Designing a nanobody against an archaeal thioredoxin family protein

The target is a thioredoxin family protein from a Thermoplasmata archaeon, possibly one domain of it: MEKWGAEAFQGNRLDRPGDWGICFLADWCPFCRAYVRVFKKLDGAAPFPLAIADVTDLDSPLWDSFHIDVVPTLVAFRDGKAIWRKDGERMVGLTARDLDELRKALAR

The starting nanobody, numbered sequentially along its chain: QVQLQESGGGLVQPGGSLRLSCTASESLSSFSVAGWYRQISGKERELVARIRISDARADYSDSVKGRFTITRDNTKNTVYLQMNSLKRGDTAVYYCNAQRAYGNIVEHIWGQGTQVTVSS

Here is the predicted structure of the unmutated complex.
Amino acid sequence: MEKWGAEAFQGNRLDRPGDWGICFLADWCPFCRAYVRVFKKLDGAAPFPLAIADVTDLDSPLWDSFHIDVVPTLVAFRDGKAIWRKDGERMVGLTARDLDELRKALAR
Amino acid sequence: QVQLQESGGGLVQPGGSLRLSCTASESLSSFSVAGWYRQISGKERELVARIRISDARADYSDSVKGRFTITRDNTKNTVYLQMNSLKRGDTAVYYCNAQRAYGNIVEHIWGQGTQVTVSS
Repeated sequence: MEKWGAEAFQGNRLDRPGDWGICFLADWCPFCRAYVRVFKKLDGAAPFPLAIADVTDLDSPLWDSFHIDVVPTLVAFRDGKAIWRKDGERMVGLTARDLDELRKALAR
Repeated sequence: QVQLQESGGGLVQPGGSLRLSCTASESLSSFSVAGWYRQISGKERELVARIRISDARADYSDSVKGRFTITRDNTKNTVYLQMNSLKRGDTAVYYCNAQRAYGNIVEHIWGQGTQVTVSS
């Protein structure tokens, strides 16, 4: 599973064609470290590729470009455009159910 | 509750200079990043400049590179924005911002804003 920085994006668009499931994660966040294991289980099982967008550095432009205040944050991209998004809940994060919603968003 | 107090805004002619100050109510070392954002009337708030508190590494939007300089003074808990060669397009409310990580949240602390008006 690839791990990308801001160079993979232009503003709020992914600089890649096709369908992608992307999880924004920061290394300092224990909820992100727990969730990466859950997210990786979907890799190879989904009909679309997955990647991690690394926002460990608080001065990463991705925080502003995507208006992210909470990690992990999960986004579905289609041909560069975010078509679905789920922000982690404060002091909770994301769950496996959120991956089911990601799958549904990209099945449409 | 952490507070940021801006000062130094005002009216200036094109080509002029202003220096904005932002004083935090607690140590700057409690933050990872501080910066200045601006809101031009009718537009969304946009980044102007930011500084990493640990080593003073600065980053600027393309529209202000070479004209604005961000610095910090940890002994005064203050972040500065030196604005030179001001243009009418720099007219905006300028907001100080400080950021730190807490749990899974990026906490943003905002100042009240200070008006900068560039007009002849």

Every structure and binding outcome here is a computer prediction rather than a measurement.

1. Problem: The binder's CDR2 residues R52 and R57 form salt bridges with target D57 and D59, respectively. Is the R52→G/R57→E variant a weaker or stronger partner? Solution: Far weaker, the prediction says, so the starting design remains the reference, our best so far. No reliable binding pose emerges, probably because two positive charges vanish and a negative one arrives beside an acidic loop.

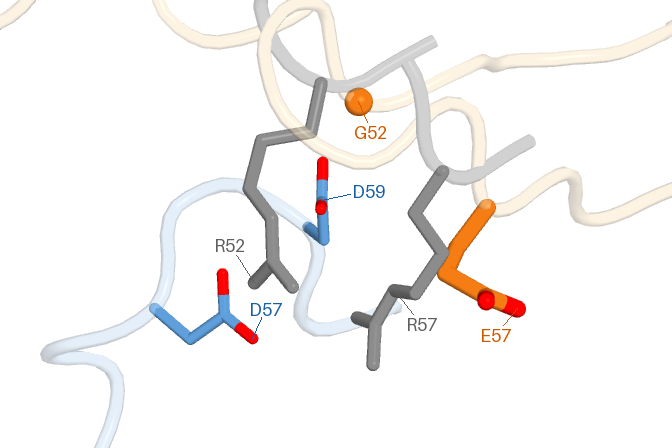
R52→G/R57→E near target D57 and D59, with old side chains gray, new ones orange and target residues blue. These views use one predicted model apiece and draw its polar contacts as dashes; some don't hold up in repeat predictions, and the text doesn't count them.

2. Problem: In CDR1, binder S32 rests against target L58. Does S32→Y leave binding better or worse? Solution: Much worse, as modelled. The binder finds no convincing placement, which suggests that an aromatic ring is too bulky here.

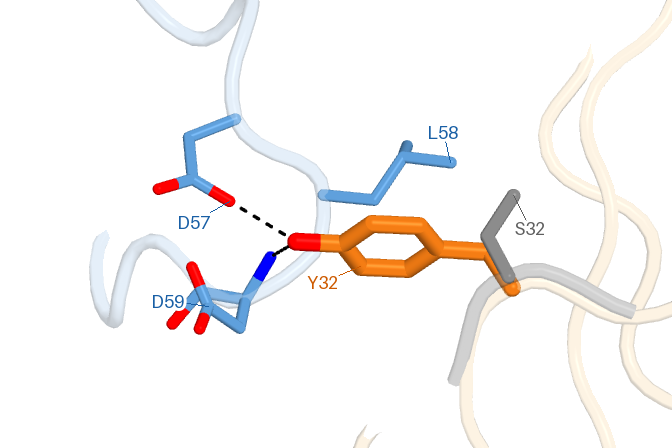
S32→Y beside target D57, L58 and D59.

3. Problem: In CDR3, binder G103 grazes target W28 through F31 and M91. Its neighbor N104 contacts target F31, V71 and R90 and hydrogen-bonds to the backbone of V71, E89 and M91. Where does G103→W/N104→M stand? Solution: Level with the reference in predicted binding, and not adopted. W103 meets target P30 and F31, while M104 packs more widely but keeps only the main-chain bond to V71. Binder V106 also loses its bond to target D69. Extra packing may offset lost hydrogen bonds.

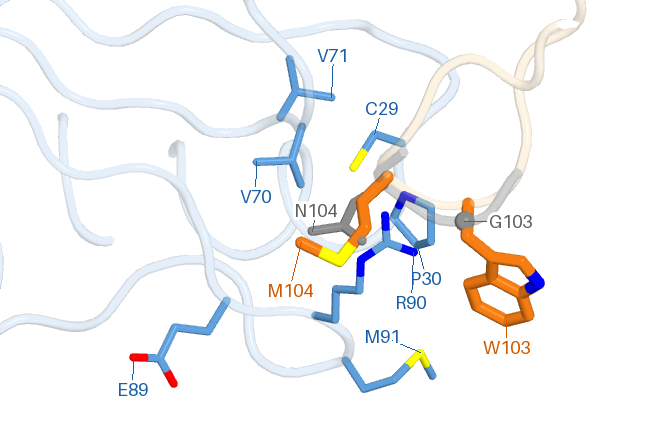
G103→W/N104→M among target P30, V70, V71, E89 and R90.

4. Problem: Binder N104 hydrogen-bonds to the target backbone at V71, E89 and M91. Does N104→H make a weaker or stronger partner? Solution: Far weaker, by prediction, with no dependable pose. A rigid ring may not fit where asparagine does, whereas the flexible methionine of round 3 could adapt.

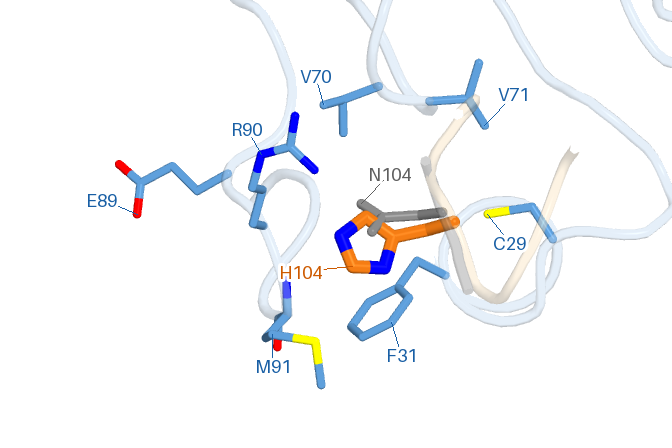
N104→H with target F31, V71, E89 and M91.

5. Problem: Binder R57 pairs with target D59, and binder N104 sits against target V71. Is binding better or worse with R57→K/N104→H? Solution: Predicted binding is much worse, and the pose is again uncertain. The histidine does that alone, so this round says little about lysine.

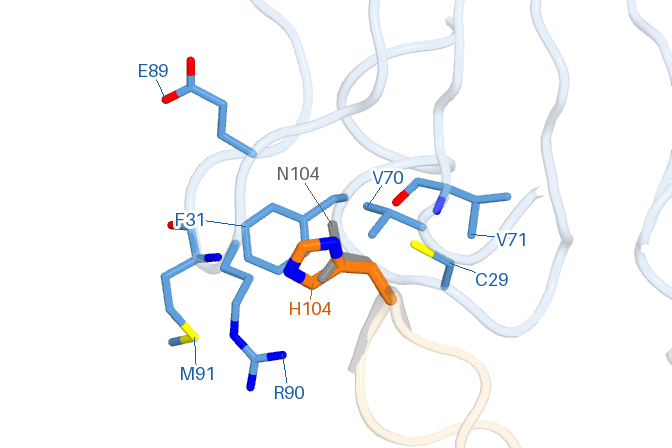
N104→H near target C29, V70, V71 and R90.

6. Problem: Binder R50 bonds to the backbone of target D59 and pairs with D64, while binder N104 holds the target backbone around V71 and E89. Where does R50→E/N104→D stand? Solution: Far behind the reference in computed binding, without a trustworthy pose. Glutamate plausibly repels the target's aspartates, though either substitution could contribute.

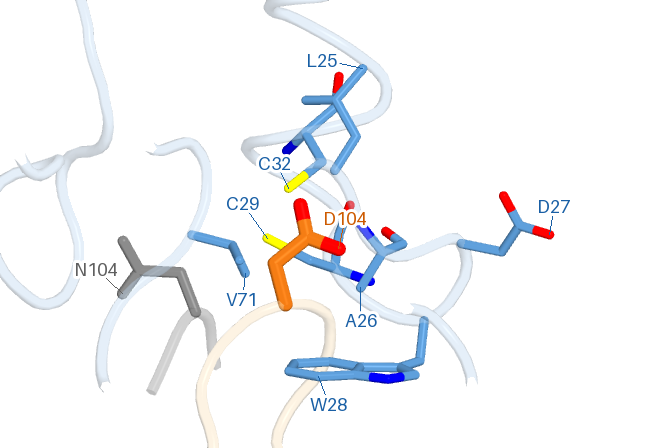
N104→D, laid onto the earlier design's pose, near target W28, C29, C32 and V71.

7. Problem: Binder S32 contacts target L58, and binder H108 only brushes target D69. Is S32→P/H108→K a weaker or stronger partner? Solution: Stronger, the prediction indicates, and it becomes the reference. P32 keeps the L58 contact, and K108 forms a salt bridge with D69. Lysine offers reach and a dependable charge, while proline may stiffen CDR1; their shares cannot be separated.

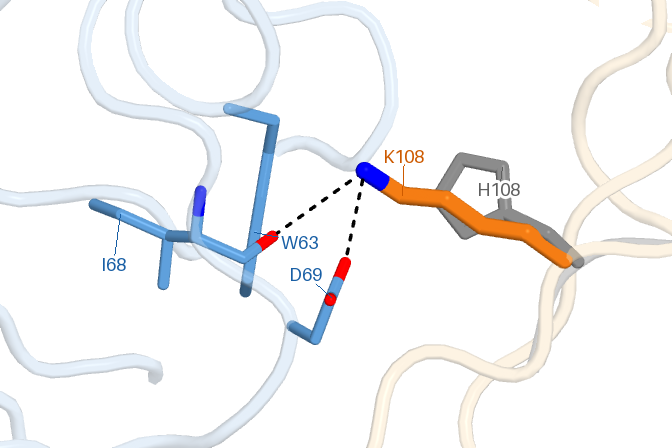
H108→K beside target W63, I68 and D69.

8. Problem: Binder P32 touches target L58, and the binder's own D59 lies near the like-charged target D59. Does P32→L/D59→G leave binding better or worse? Solution: Much worse, as computed. L32 still reaches L58, G59 makes no lasting contact, and binder R57 gains a bridge to target D57. These contacts do not explain the drop; perhaps leucine crowds CDR1 or glycine loosens CDR2.

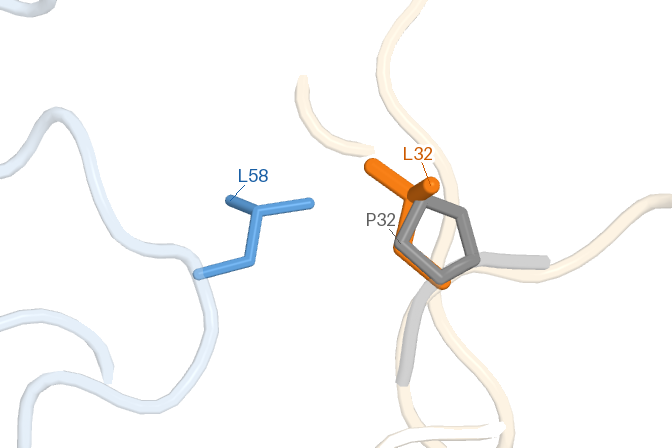
P32→L next to target L58.

9. Problem: Binder A101 lies against target W28. Where does A101→S stand? Solution: About level in predicted binding, so the reference keeps alanine. Serine touches the same tryptophan, and its hydroxyl apparently adds nothing useful.

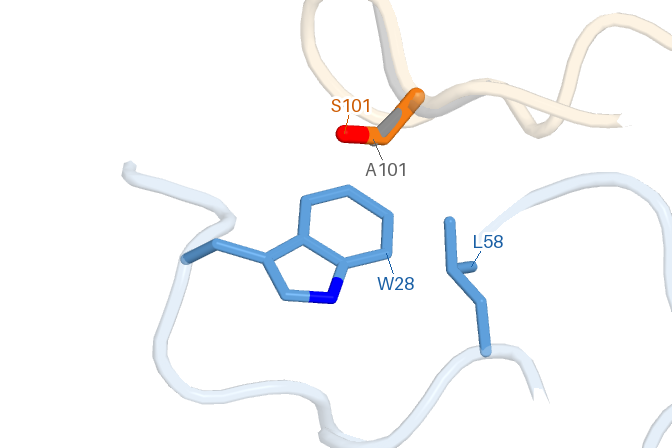
A101→S with target W28 and L58.

10. Problem: Binder A101 touches target W28, while binder V106 nestles against target W28, L58 and W63 and bonds to the D69 backbone. Is A101→Y/V106→F a weaker or stronger partner? Solution: Weaker, as modelled. Y101 adds contact with L58, but F106 loses W28. Binder R50 switches its salt bridge from target D64 to D59, binder R52 and R57 lose theirs, and binder K108 gains one with target D64. The larger rings may shift the whole binder.

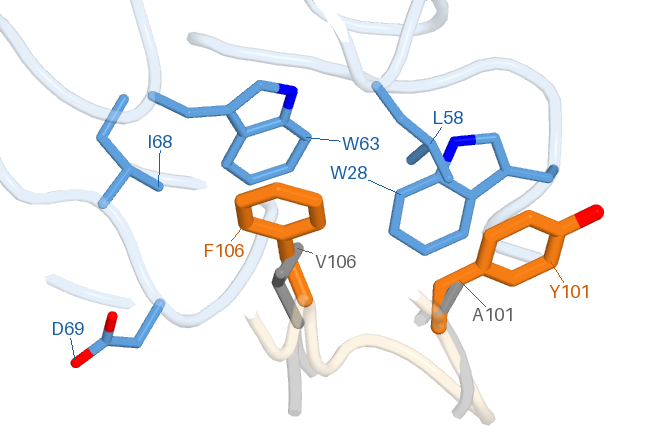
A101→Y/V106→F among target W28, L58, W63 and D69.

11. Problem: In the current reference, binder R52 and R57 both pair with target D59. Is binding better or worse after R52→T/R57→S? Solution: Worse, by prediction. T52 hydrogen-bonds to that aspartate, while S57 has no stable partner. Short, neutral side chains seem a poor replacement for charge attraction.

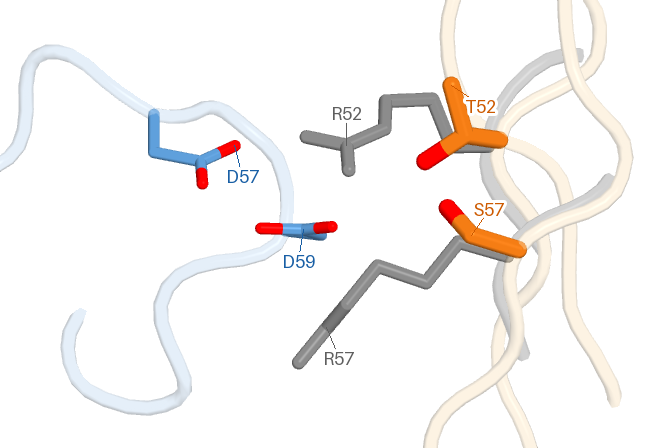
R52→T/R57→S near target D57 and D59.

12. Problem: Binder P32 leans on target L58. Where does P32→M stand? Solution: Behind the reference in expected binding. Methionine keeps that contact, but binder R52 loses its bridge to target D59. Together with rounds 2 and 8, this suggests that position 32 suits a compact residue.

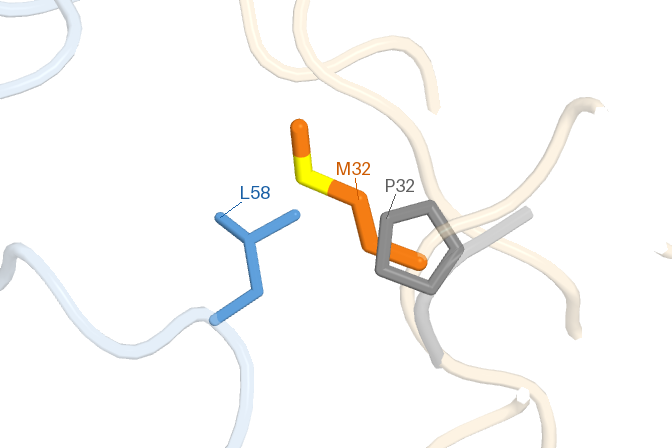
P32→M beside target L58.

13. Problem: Binder R57 pairs with target D59, and binder G103 skims the target around F31 and M91. Is R57→K/G103→Y a weaker or stronger partner? Solution: Stronger, as predicted here, and both substitutions enter the reference. K57 preserves the salt bridge, while Y103 settles against F31 and M91. Covering those hydrophobic side chains is a plausible benefit, although neither substitution is tested alone.

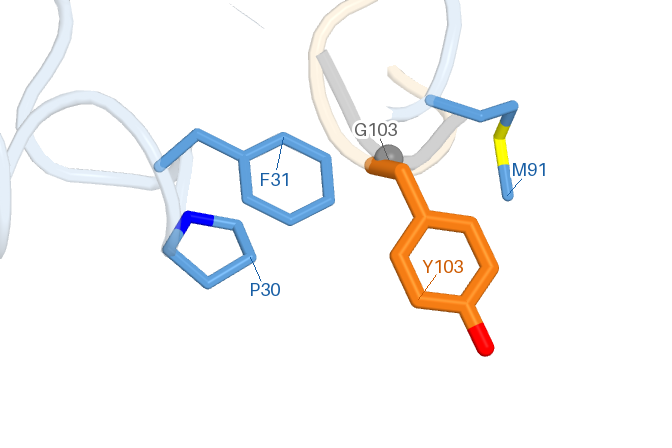
G103→Y with target P30, F31 and M91.

14. Problem: Binder Y102 grazes target M91, and binder V106 contacts target W28, L58, W63 and the D69 backbone. Does Y102→W/V106→P leave binding better or worse? Solution: Far worse, in the prediction. W102 scarcely reaches W28. P106 touches W63 and D69 but loses W28, L58 and the backbone bond, while binder Y37 releases target D64 and binder I105 releases target M91. Proline's lack of an amide hydrogen is a likely cause, though tryptophan may contribute.

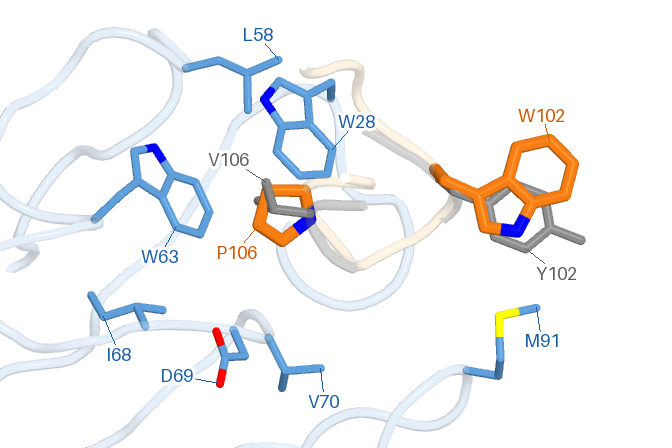
Y102→W/V106→P among target W28, L58, W63, D69 and M91.

15. Problem: Binder R52 forms a salt bridge with target D59. Where does R52→Y stand? Solution: Far behind the reference in modelled binding, with no credible pose. Tyrosine is neutral and less flexible than arginine, so it probably cannot engage the acidic loop in the same way.

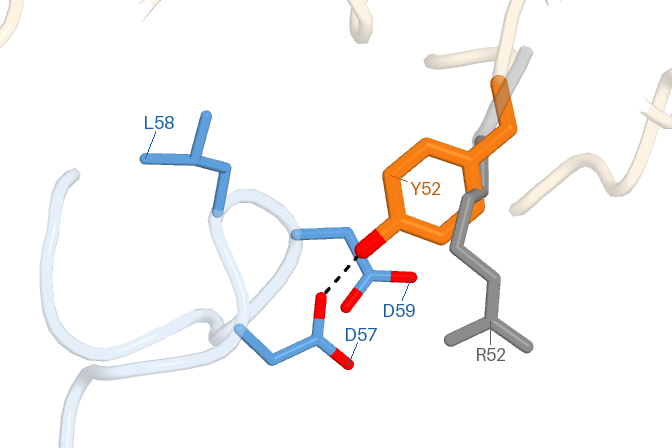
R52→Y near target D57, L58 and D59.

16. Problem: Binder Q99, in CDR3, makes only glancing contact with target L58. Does Q99→R make a weaker or stronger partner? Solution: Stronger, by prediction, and this is the new reference. R99 forms a salt bridge with target D64, and binder K108 gains a hydrogen bond to the backbone of target I68. A long, positive side chain seems to put an underused position to work.

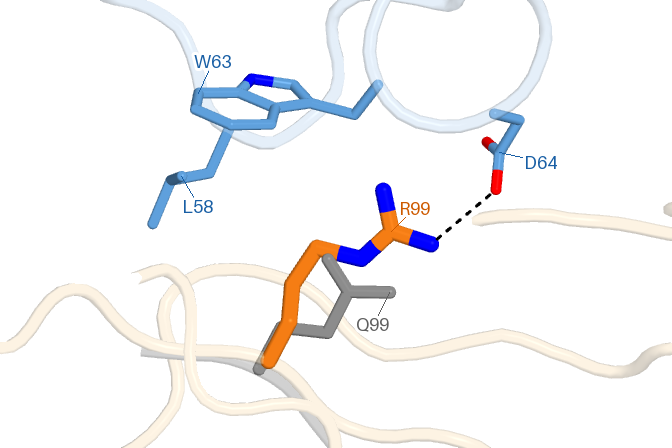
Q99→R beside target L58, W63 and D64.

17. Problem: Binder D59 sits near target D59, and binder N104 bonds to the target backbone at V71, E89 and M91. Is binding better or worse with D59→T/N104→D? Solution: Much worse, as computed. T59 hardly touches the target. D104 gains a salt bridge with target R90 but loses the E89 bond, binder R50 replaces R52 in bridging target D59, and binder I105 trades target M91 for D69 and V70. Aspartate's side chain cannot donate hydrogen bonds, and burying its charge may be costly, though T59 could also matter.

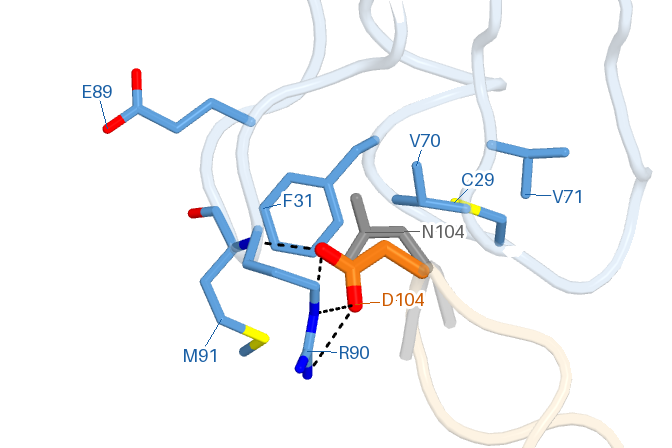
N104→D with target V71, E89, R90 and M91.

18. Problem: Binder R52 pairs with target D59, and binder N104 shares a main-chain hydrogen bond with target V71. Where does R52→E/N104→P stand? Solution: Far behind the reference in predicted binding, with no settled pose. Glutamate probably repels the aspartate, while proline removes both backbone and side-chain hydrogen-bond donors.

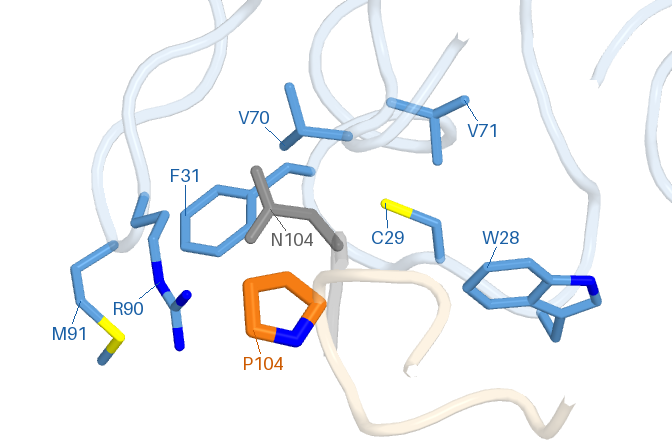
N104→P near target F31, V71, R90 and M91.

The best design overall comes from round 16 and carries S32→P/R57→K/Q99→R/G103→Y/H108→K. It is predicted to bind far better than the start, with moderate confidence in the modelled interface.

Its sequence: QVQLQESGGGLVQPGGSLRLSCTASESLSSFPVAGWYRQISGKERELVARIRISDAKADYSDSVKGRFTITRDNTKNTVYLQMNSLKRGDTAVYYCNARRAYYNIVEKIWGQGTQVTVSS

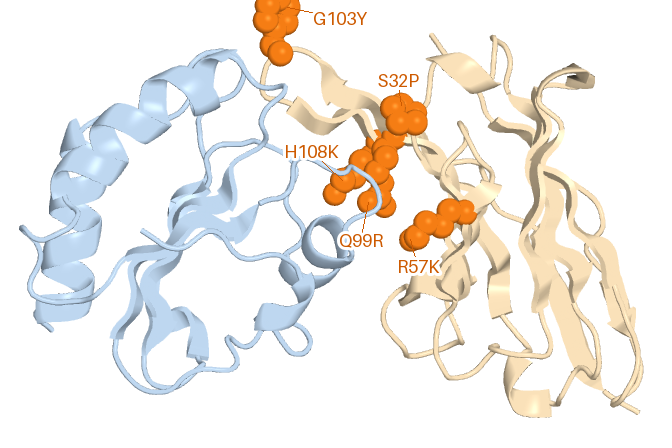
The final complex, with the target pale blue, the binder pale orange and side chains that differ from the start as orange spheres.

What does this target want? The predictions favor long, positive side chains facing its aspartates: binder R52 and K57 at target D59, binder R50 and R99 at target D64, and binder K108 at target D69. Binder Y37 adds a hydrogen bond to target D64. Every variant that removes a positive charge from binder position 50, 52 or 57 fares worse.

In CDR3, the predictions favor hydrophobic packing combined with backbone hydrogen bonds. Binder Y103 covers target F31 and M91, with binder I105 alongside on target R90 and M91. The neutral amide of binder N104 suits the backbone around target V71, and compact binder V106 fits target W28, L58 and W63 while bonding to D69.

They also favor keeping binder positions 32 and 101 small, and avoiding histidine at 104. Aspartate or proline at 104, phenylalanine or proline at 106, and replacing the binder's D59 all look risky too, although that evidence comes only from paired substitutions.